Biochemist: A histidine on one of the target's helices sits among a serine and two tyrosines of the starting minibinder. The target is the ribosomal subunit interface protein from Marinicella, or possibly one domain of it.

Target sequence: MQIQVNTDHHVKGGDLLKQHVEDLLNGSLNNFKDEVTRIEVYVADENSHKGGDDDLRCTMEARIRGLKPIAVTHHAENIHAAIDGATDRMVRSVRKTVEKRREV

Starting binder: DPYRLSPATRAAVRRRAEEWARELSREFGDVELVESPSGLLKLRLRDRSGGYPLSRSLLYYIEAEGMSLEEALAAARESFVAYLRALRRAQ

Folding the sequences together gives this model.
Amino acid sequence: MQIQVNTDHHVKGGDLLKQHVEDLLNGSLNNFKDEVTRIEVYVADENSHKGGDDDLRCTMEARIRGLKPIAVTHHAENIHAAIDGATDRMVRSVRKTVEKRREV
Amino acid sequence: DPYRLSPATRAAVRRRAEEWARELSREFGDVELVESPSGLLKLRLRDRSGGYPLSRSLLYYIEAEGMSLEEALAAARESFVAYLRALRRAQ
């Protein structure tokens, strides 16, 4: 499973963030490693510094062998929570889609 | 160096994670703490491949997000619970 992590220039973490996301997705989607070929991850800070709190967004797009891509998005006040929420949504969506195909 | 923490901090992380494993096993089945040959700590369900990357998550939380150790541990526990829920079907 190939994982690409993209961030805007306001999002910190660099290689630490990439390694965290790669290890998290590899661990969380291990049961679907034969179906999921690629995941693109986008982390952005949408806050223009109004009111103080950050509005972090994590979007993930998964390419699944023989199926339409799946995309999920989650917003949170910090990067790790945005990533966790998007990961949970992705795992649930992938499981639903792949298990439906396997039942045929 | 799996996550550039002092030996005392690493021992505390192991002890906390072992407590989580015992606690969460009651709801999720056999949860275990494992260590890779390179010294990285993972939390997983026994006999399953994969796992939650505890060492790398803590490194990311502390070094990149600026958390204290206790904040990082709380975030990691919450993240691991979400990981377990994502792997299991709703009951």

How do they meet?

Structural biologist: All structures and binding effects here are computational estimates, which experiments would have to confirm. That histidine is the target's His20. The binder's second helix lies along it and the target's Leu16, Gln19 and Asp23, and also reaches His80. The preceding binder loop covers the target's Leu24, while the third helix runs past Ser28, Asp84 and Val91.

Biochemist: What does Glu63Gln do in the binder's second helix?

Structural biologist: It ranks about the same. Both side chains only graze the target's Leu16, and although the binder's Tyr3 now rests against that leucine, removing the charge brings no clear benefit. The starting design stays the current lead.

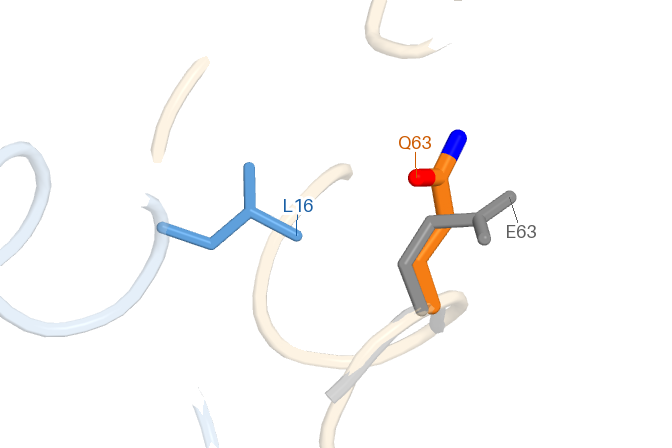
Glu63Gln beside the target's Leu16, with the old side chain gray, the new one orange and target residues blue. These views use one predicted model apiece and draw its polar contacts as dashes; a bond that most other predictions lack is treated as absent in the text.

Biochemist: And Ala86Leu, in the third helix?

Structural biologist: That candidate ranks lower. Alanine sits against the target's Val91, whereas with leucine no reliable binding arrangement is predicted. A hydrophobic neighbour might seem to suit leucine, but there is probably too little room.

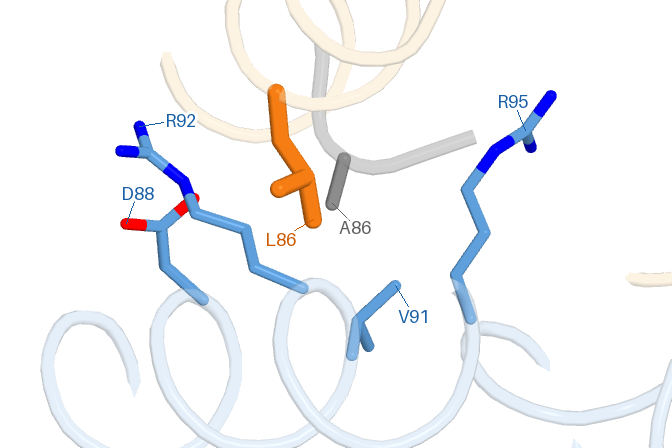
Ala86Leu with the target's Asp88, Val91, Arg92 and Arg95.

Biochemist: What about Asp1Ser, at the binder's amino terminus?

Structural biologist: It ranks higher and becomes the current lead. Neither residue makes a lasting contact with the target, so the contacts don't explain the gain.

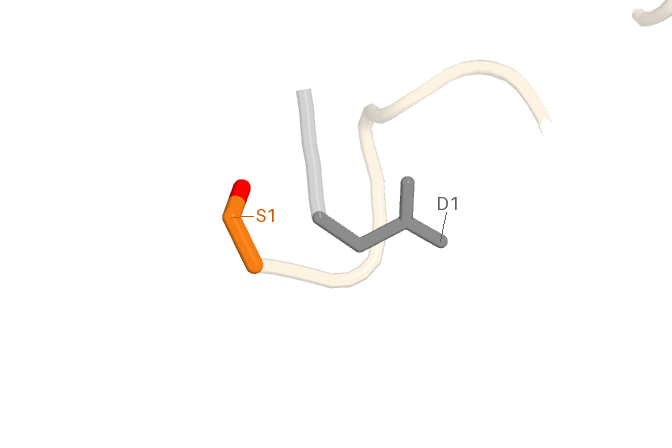
Asp1Ser, with the old binder laid onto the new pose and no target residue near enough to draw.

Biochemist: With Ser1 in place, how does Ser57Leu fare in the second helix?

Structural biologist: It ranks lower. Serine hydrogen-bonds to the target's His20; leucine can only lean against His20 and His80, and the binder shifts. Its Tyr52 gains a hydrogen bond to the target's Asp84, but Tyr60 and Tyr61 come off His20, and Leu59 comes off Leu16. The extra bulk seems to displace its neighbours.

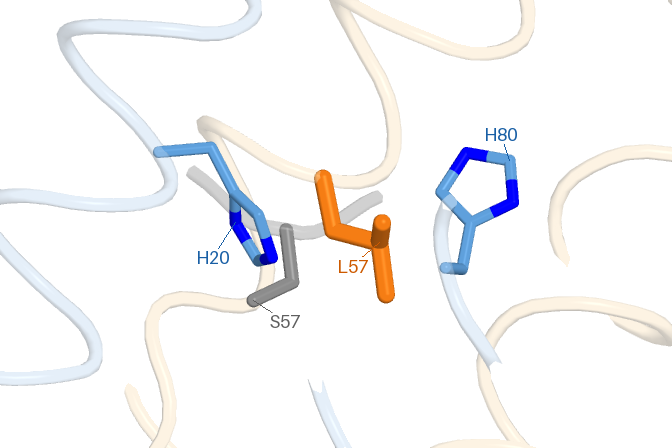
Ser57Leu with the target's His20 and His80.

Biochemist: One turn along that helix, what happens with Tyr60Thr?

Structural biologist: The candidate ranks far lower. Tyrosine spans the target's Leu16, Leu17 and His20, and with threonine the binder has no dependable placement. A short, branched side chain presumably cannot cover the same surface.

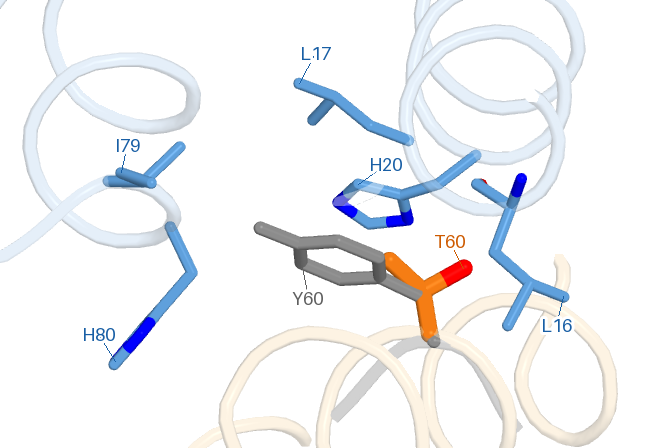
Tyr60Thr laid onto the earlier design's pose, with the target's Leu16, Leu17, His20, Ile79 and His80.

Biochemist: And Ala64Ser, another turn on?

Structural biologist: This ranks lower. Alanine's methyl group nestles against the target's Leu16, while serine only skims Leu16 and Gly13. The added hydroxyl finds no hydrogen-bond partner on the target and may fit poorly in a close, nonpolar spot.

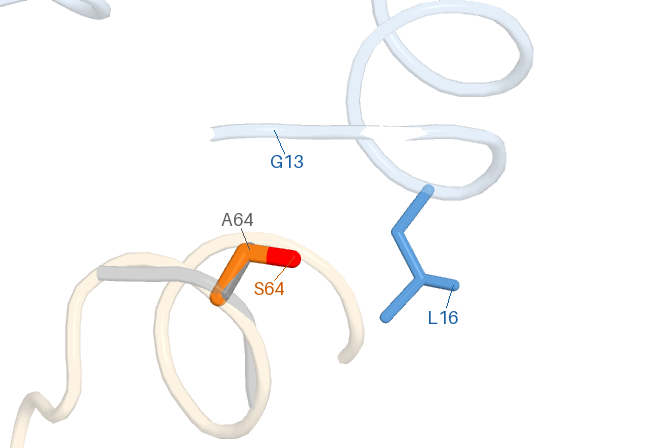
Ala64Ser with the target's Gly13 and Leu16.

Biochemist: Does Ser57Ile behave like the leucine mutation?

Structural biologist: It goes further, ranking far lower. Isoleucine cannot make serine's hydrogen bond to the target's His20, and no convincing complex emerges. Branching right beside the backbone may be even harder to accommodate than leucine's bulk.

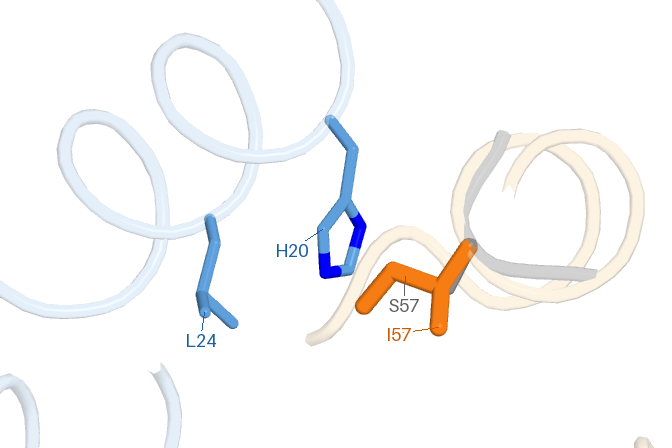
Ser57Ile laid onto the earlier design's pose, with the target's His20 and Leu24.

Biochemist: What if the binder takes Glu63Ala?

Structural biologist: The ranking is essentially unchanged, so the current lead stays. Alanine brushes the target's Leu16 just as glutamate does, suggesting that glutamate's longer side chain contributes little.

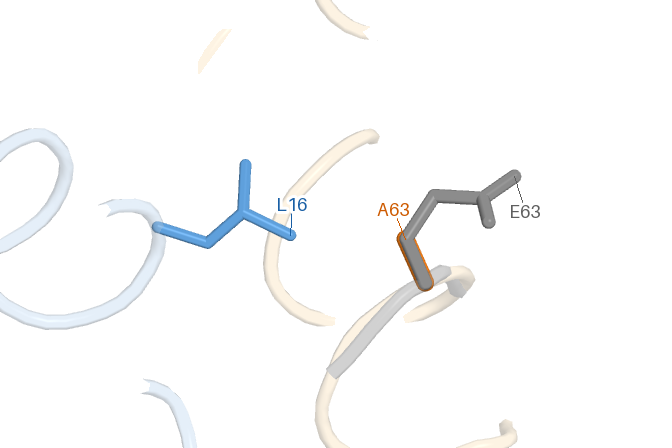
Glu63Ala beside the target's Leu16.

Biochemist: Where does Tyr60Glu come out?

Structural biologist: It ranks far lower. The ring that covers the target's Leu16, Leu17 and His20 is gone, and the predicted placement becomes uncertain. Glutamate offers less nonpolar surface, and burying its charge against leucines is likely to be costly.

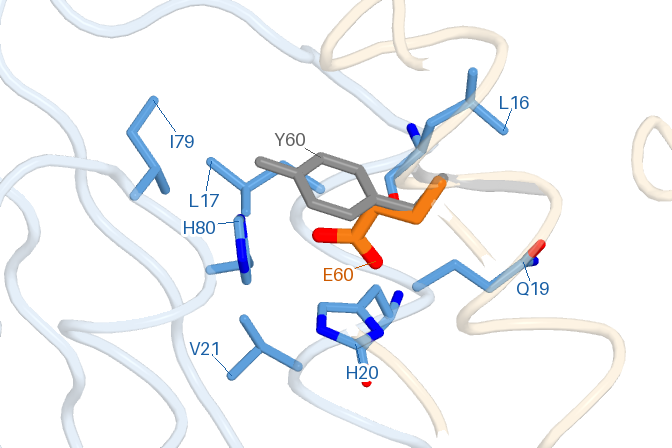
Tyr60Glu laid onto the earlier design's pose, with the target's Leu16, Leu17, Gln19, His20, Val21, Ile79 and His80.

Biochemist: And reversing a charge, with Glu63Arg?

Structural biologist: That ranks far higher and is carried forward. Arginine, like glutamate, makes only glancing contact with the target's Leu16, although the binder's Arg56 now lies against His20. Since glutamine and alanine change little, losing the negative charge is not enough. A positive charge may complement the acidic residues on this target helix, but Arg63 forms no salt bridge with them, so that remains an inference.

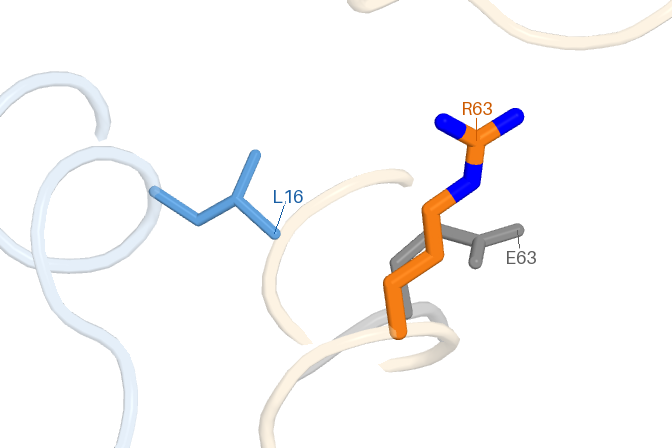
Glu63Arg beside the target's Leu16.

Biochemist: In the third helix, what does Tyr83Lys do?

Structural biologist: It ranks higher, giving a new current lead. Tyrosine rests on the target's Ser28. Lysine lays its chain against Leu24 and Thr87 and forms salt bridges with Asp84 and Asp88, a plausible match for a nonpolar patch bordered by acids. The binder's Ala86 also gains contact with the target's Arg92, and its Arg89 pairs with Glu99, though its Arg56 loses packing against Gln19 and His20.

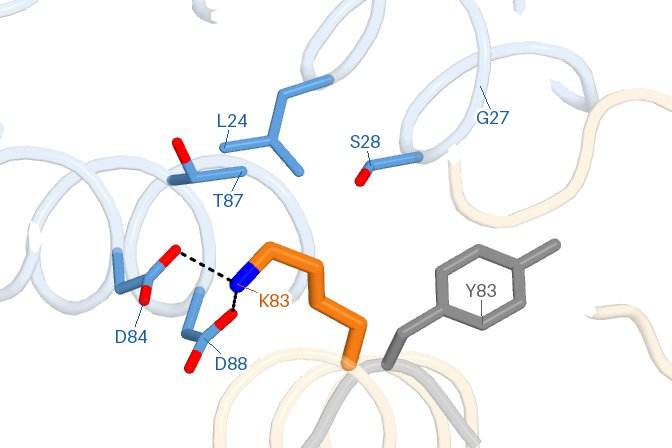
Tyr83Lys with the target's Leu24, Gly27, Ser28, Asp84, Thr87 and Asp88.

Biochemist: Now that Arg63 and Lys83 are present, how does Ser57Leu do?

Structural biologist: Again it ranks lower. Leucine trades the hydrogen bond to the target's His20 for packing on His20 and His80, and the binder moves. Its Tyr52 again reaches the target's Asp84, but Tyr60 and Tyr61 leave His20, and Glu65 loses its hydrogen bond to the His80 backbone. The same disruption in both backgrounds points to a local problem of fit.

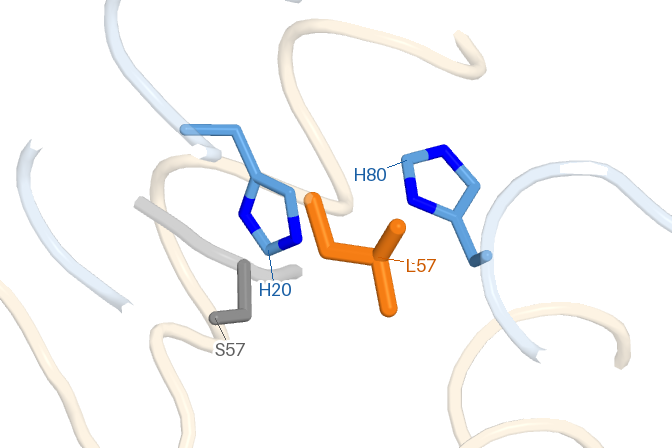
Ser57Leu with the target's His20 and His80.

Biochemist: What about Ala86Arg?

Structural biologist: This candidate ranks far lower. In the current lead, alanine lies against the target's Asp88, Val91 and Arg92, and its backbone hydrogen-bonds to Arg95. With arginine, no trustworthy arrangement is found. Repulsion from the target's arginines may contribute, but uncharged leucine also loses ground here, so size is the likelier common cause.

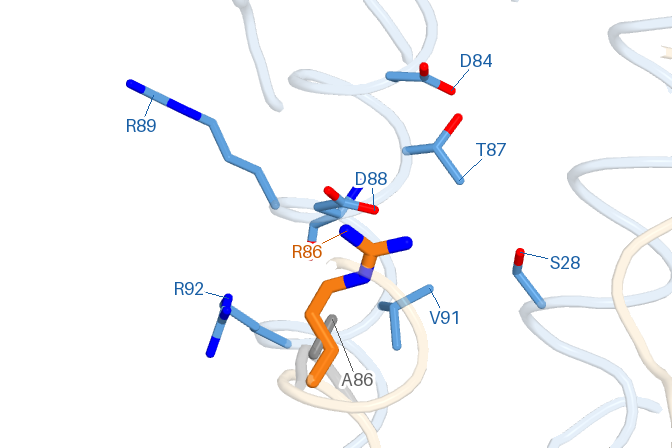
Ala86Arg laid onto the earlier design's pose, with the target's Ser28, Asp84, Thr87, Asp88, Arg89, Val91 and Arg92.

Biochemist: And Pro53Trp, in the loop before the second helix?

Structural biologist: It ranks far lower. Proline fits against the target's Asp23 and Leu24, whereas tryptophan keeps no stable contact and the binder repositions. Its Tyr52 leaves the target's Leu24, and its Arg56 gives up contacts with Gln19 and Asp23 while reaching His80 and Asp84. Proline's compact ring probably both fits the surface and holds the loop in shape.

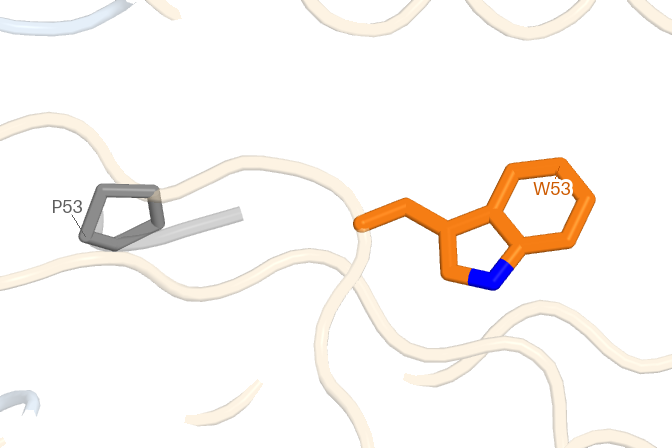
Pro53Trp, with the old binder laid onto the new pose and no target residue near enough to draw.

Biochemist: How does Tyr60Leu compare with the current lead?

Structural biologist: It ranks far lower. Tyrosine's contacts with the target's Leu16, Leu17 and His20 give way to an unresolved binding mode. Hydrophobicity alone seems insufficient, perhaps because leucine lacks the reach and flat face of the ring.

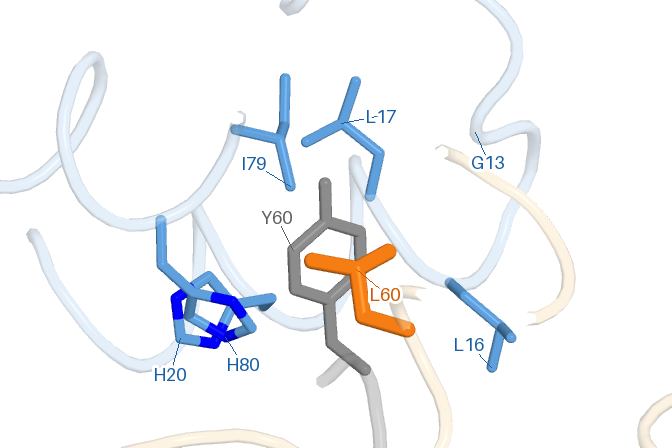
Tyr60Leu with the target's Gly13, Leu16, Leu17, His20, Ile79 and His80.

Biochemist: And a different ring, with Tyr60His?

Structural biologist: That also ranks far lower, with no secure placement on the target. Histidine is aromatic, but smaller and more polar. Together, these substitutions suggest that covering the target's Leu16, Leu17 and His20 takes a large, mostly nonpolar ring.

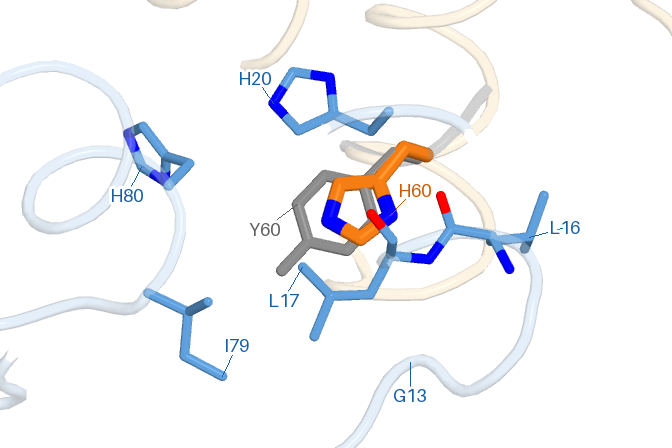
Tyr60His laid onto the earlier design's pose, with the target's Gly13, Leu16, Leu17, His20, Ile79 and His80.

Biochemist: What comes of Ala64Gly?

Structural biologist: It ranks higher and takes over as the current lead. Glycine retains only a faint contact with the target's Leu16, but the binder's Tyr3 gains a hydrogen bond to Asp15, its Gly50 makes a backbone hydrogen bond with Gly27, and its Arg56 packs against Gln19 again. In exchange, the binder's Ala86 lets go of Arg92 and Arg95, and its Arg89 loses Glu99. Glycine usually costs helix stability, but with serine ranking below alanine and glycine above, less bulk may let the binder settle better.

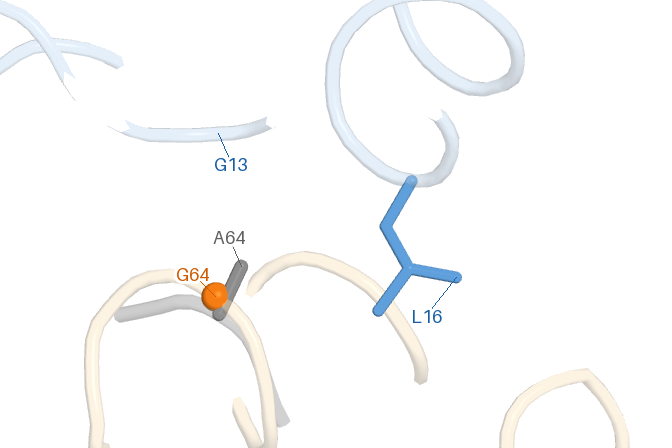
Ala64Gly with the target's Gly13 and Leu16.

Biochemist: On that background, what does Arg56Tyr do in the second helix?

Structural biologist: The candidate ranks far lower. Arginine hydrogen-bonds to the target's Gln19, forms a salt bridge with Asp23 and lies against both. With tyrosine, the complex is no longer predicted with confidence, probably because a rigid, neutral ring cannot replace that flexible, charged reach.

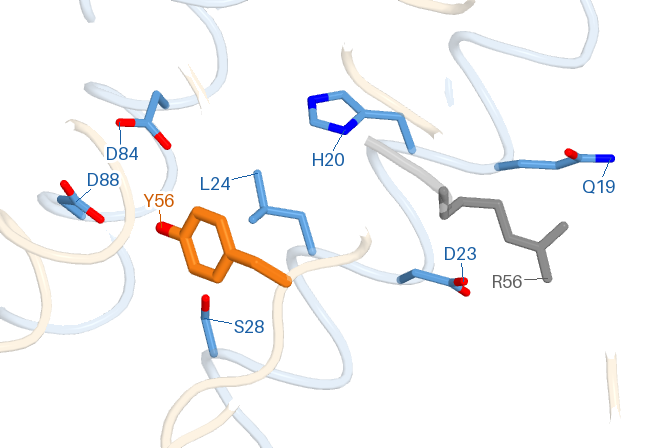
Arg56Tyr laid onto the earlier design's pose, with the target's Gln19, His20, Asp23, Leu24, Ser28, Asp84 and Asp88.

Biochemist: And Leu59Ile, in the same helix?

Structural biologist: It ranks far lower. Leucine packs against the target's Leu16, while isoleucine scarcely reaches it. The binder shifts, its Tyr3 loses the target's Asp15, and its Arg48 loses a backbone hydrogen bond to Asn31. These side chains are isomers, so the position of the branch appears to matter.

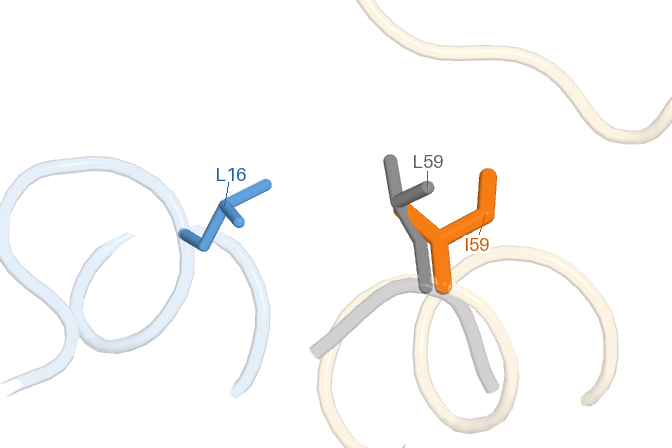
Leu59Ile beside the target's Leu16.

Biochemist: Which design is best overall?

Structural biologist: The one combining Asp1Ser, Glu63Arg, Ala64Gly and Tyr83Lys. It ranks far higher than the start, and its interface is predicted with confidence.

Final binder: SPYRLSPATRAAVRRRAEEWARELSREFGDVELVESPSGLLKLRLRDRSGGYPLSRSLLYYIRGEGMSLEEALAAARESFVAKLRALRRAQ

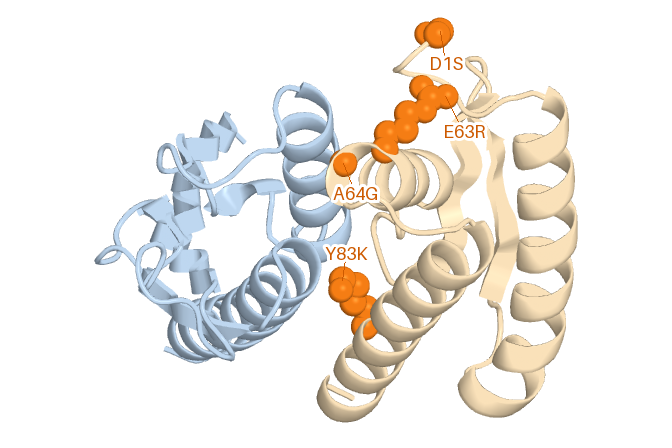
The whole final complex, with the target pale blue, the binder pale orange and the side chains that differ from the start as orange spheres.

Biochemist: So what does this target want from a binder?

Structural biologist: The predictions favor a second helix closely fitted to the target's Leu16 and His20. That means tyrosine's large ring at binder position 60, leucine at 59, a small hydrogen-bonding serine at 57 and minimal bulk at 64. Compact Pro53 suits the target's Asp23 and Leu24. The binder's Tyr61, Glu65 and Met67 meet His80, though no mutation tests them.

Around that core, the predictions favor positive side chains: the binder's Arg56 for the target's Asp23, and Lys83 for Asp84 and Asp88. They also prefer arginine at 63 and serine at 1, for reasons the contacts leave open. They weigh against bulky residues at 53, 57 and 86, smaller replacements for Tyr60, tyrosine at 56, isoleucine at 59 and serine at 64.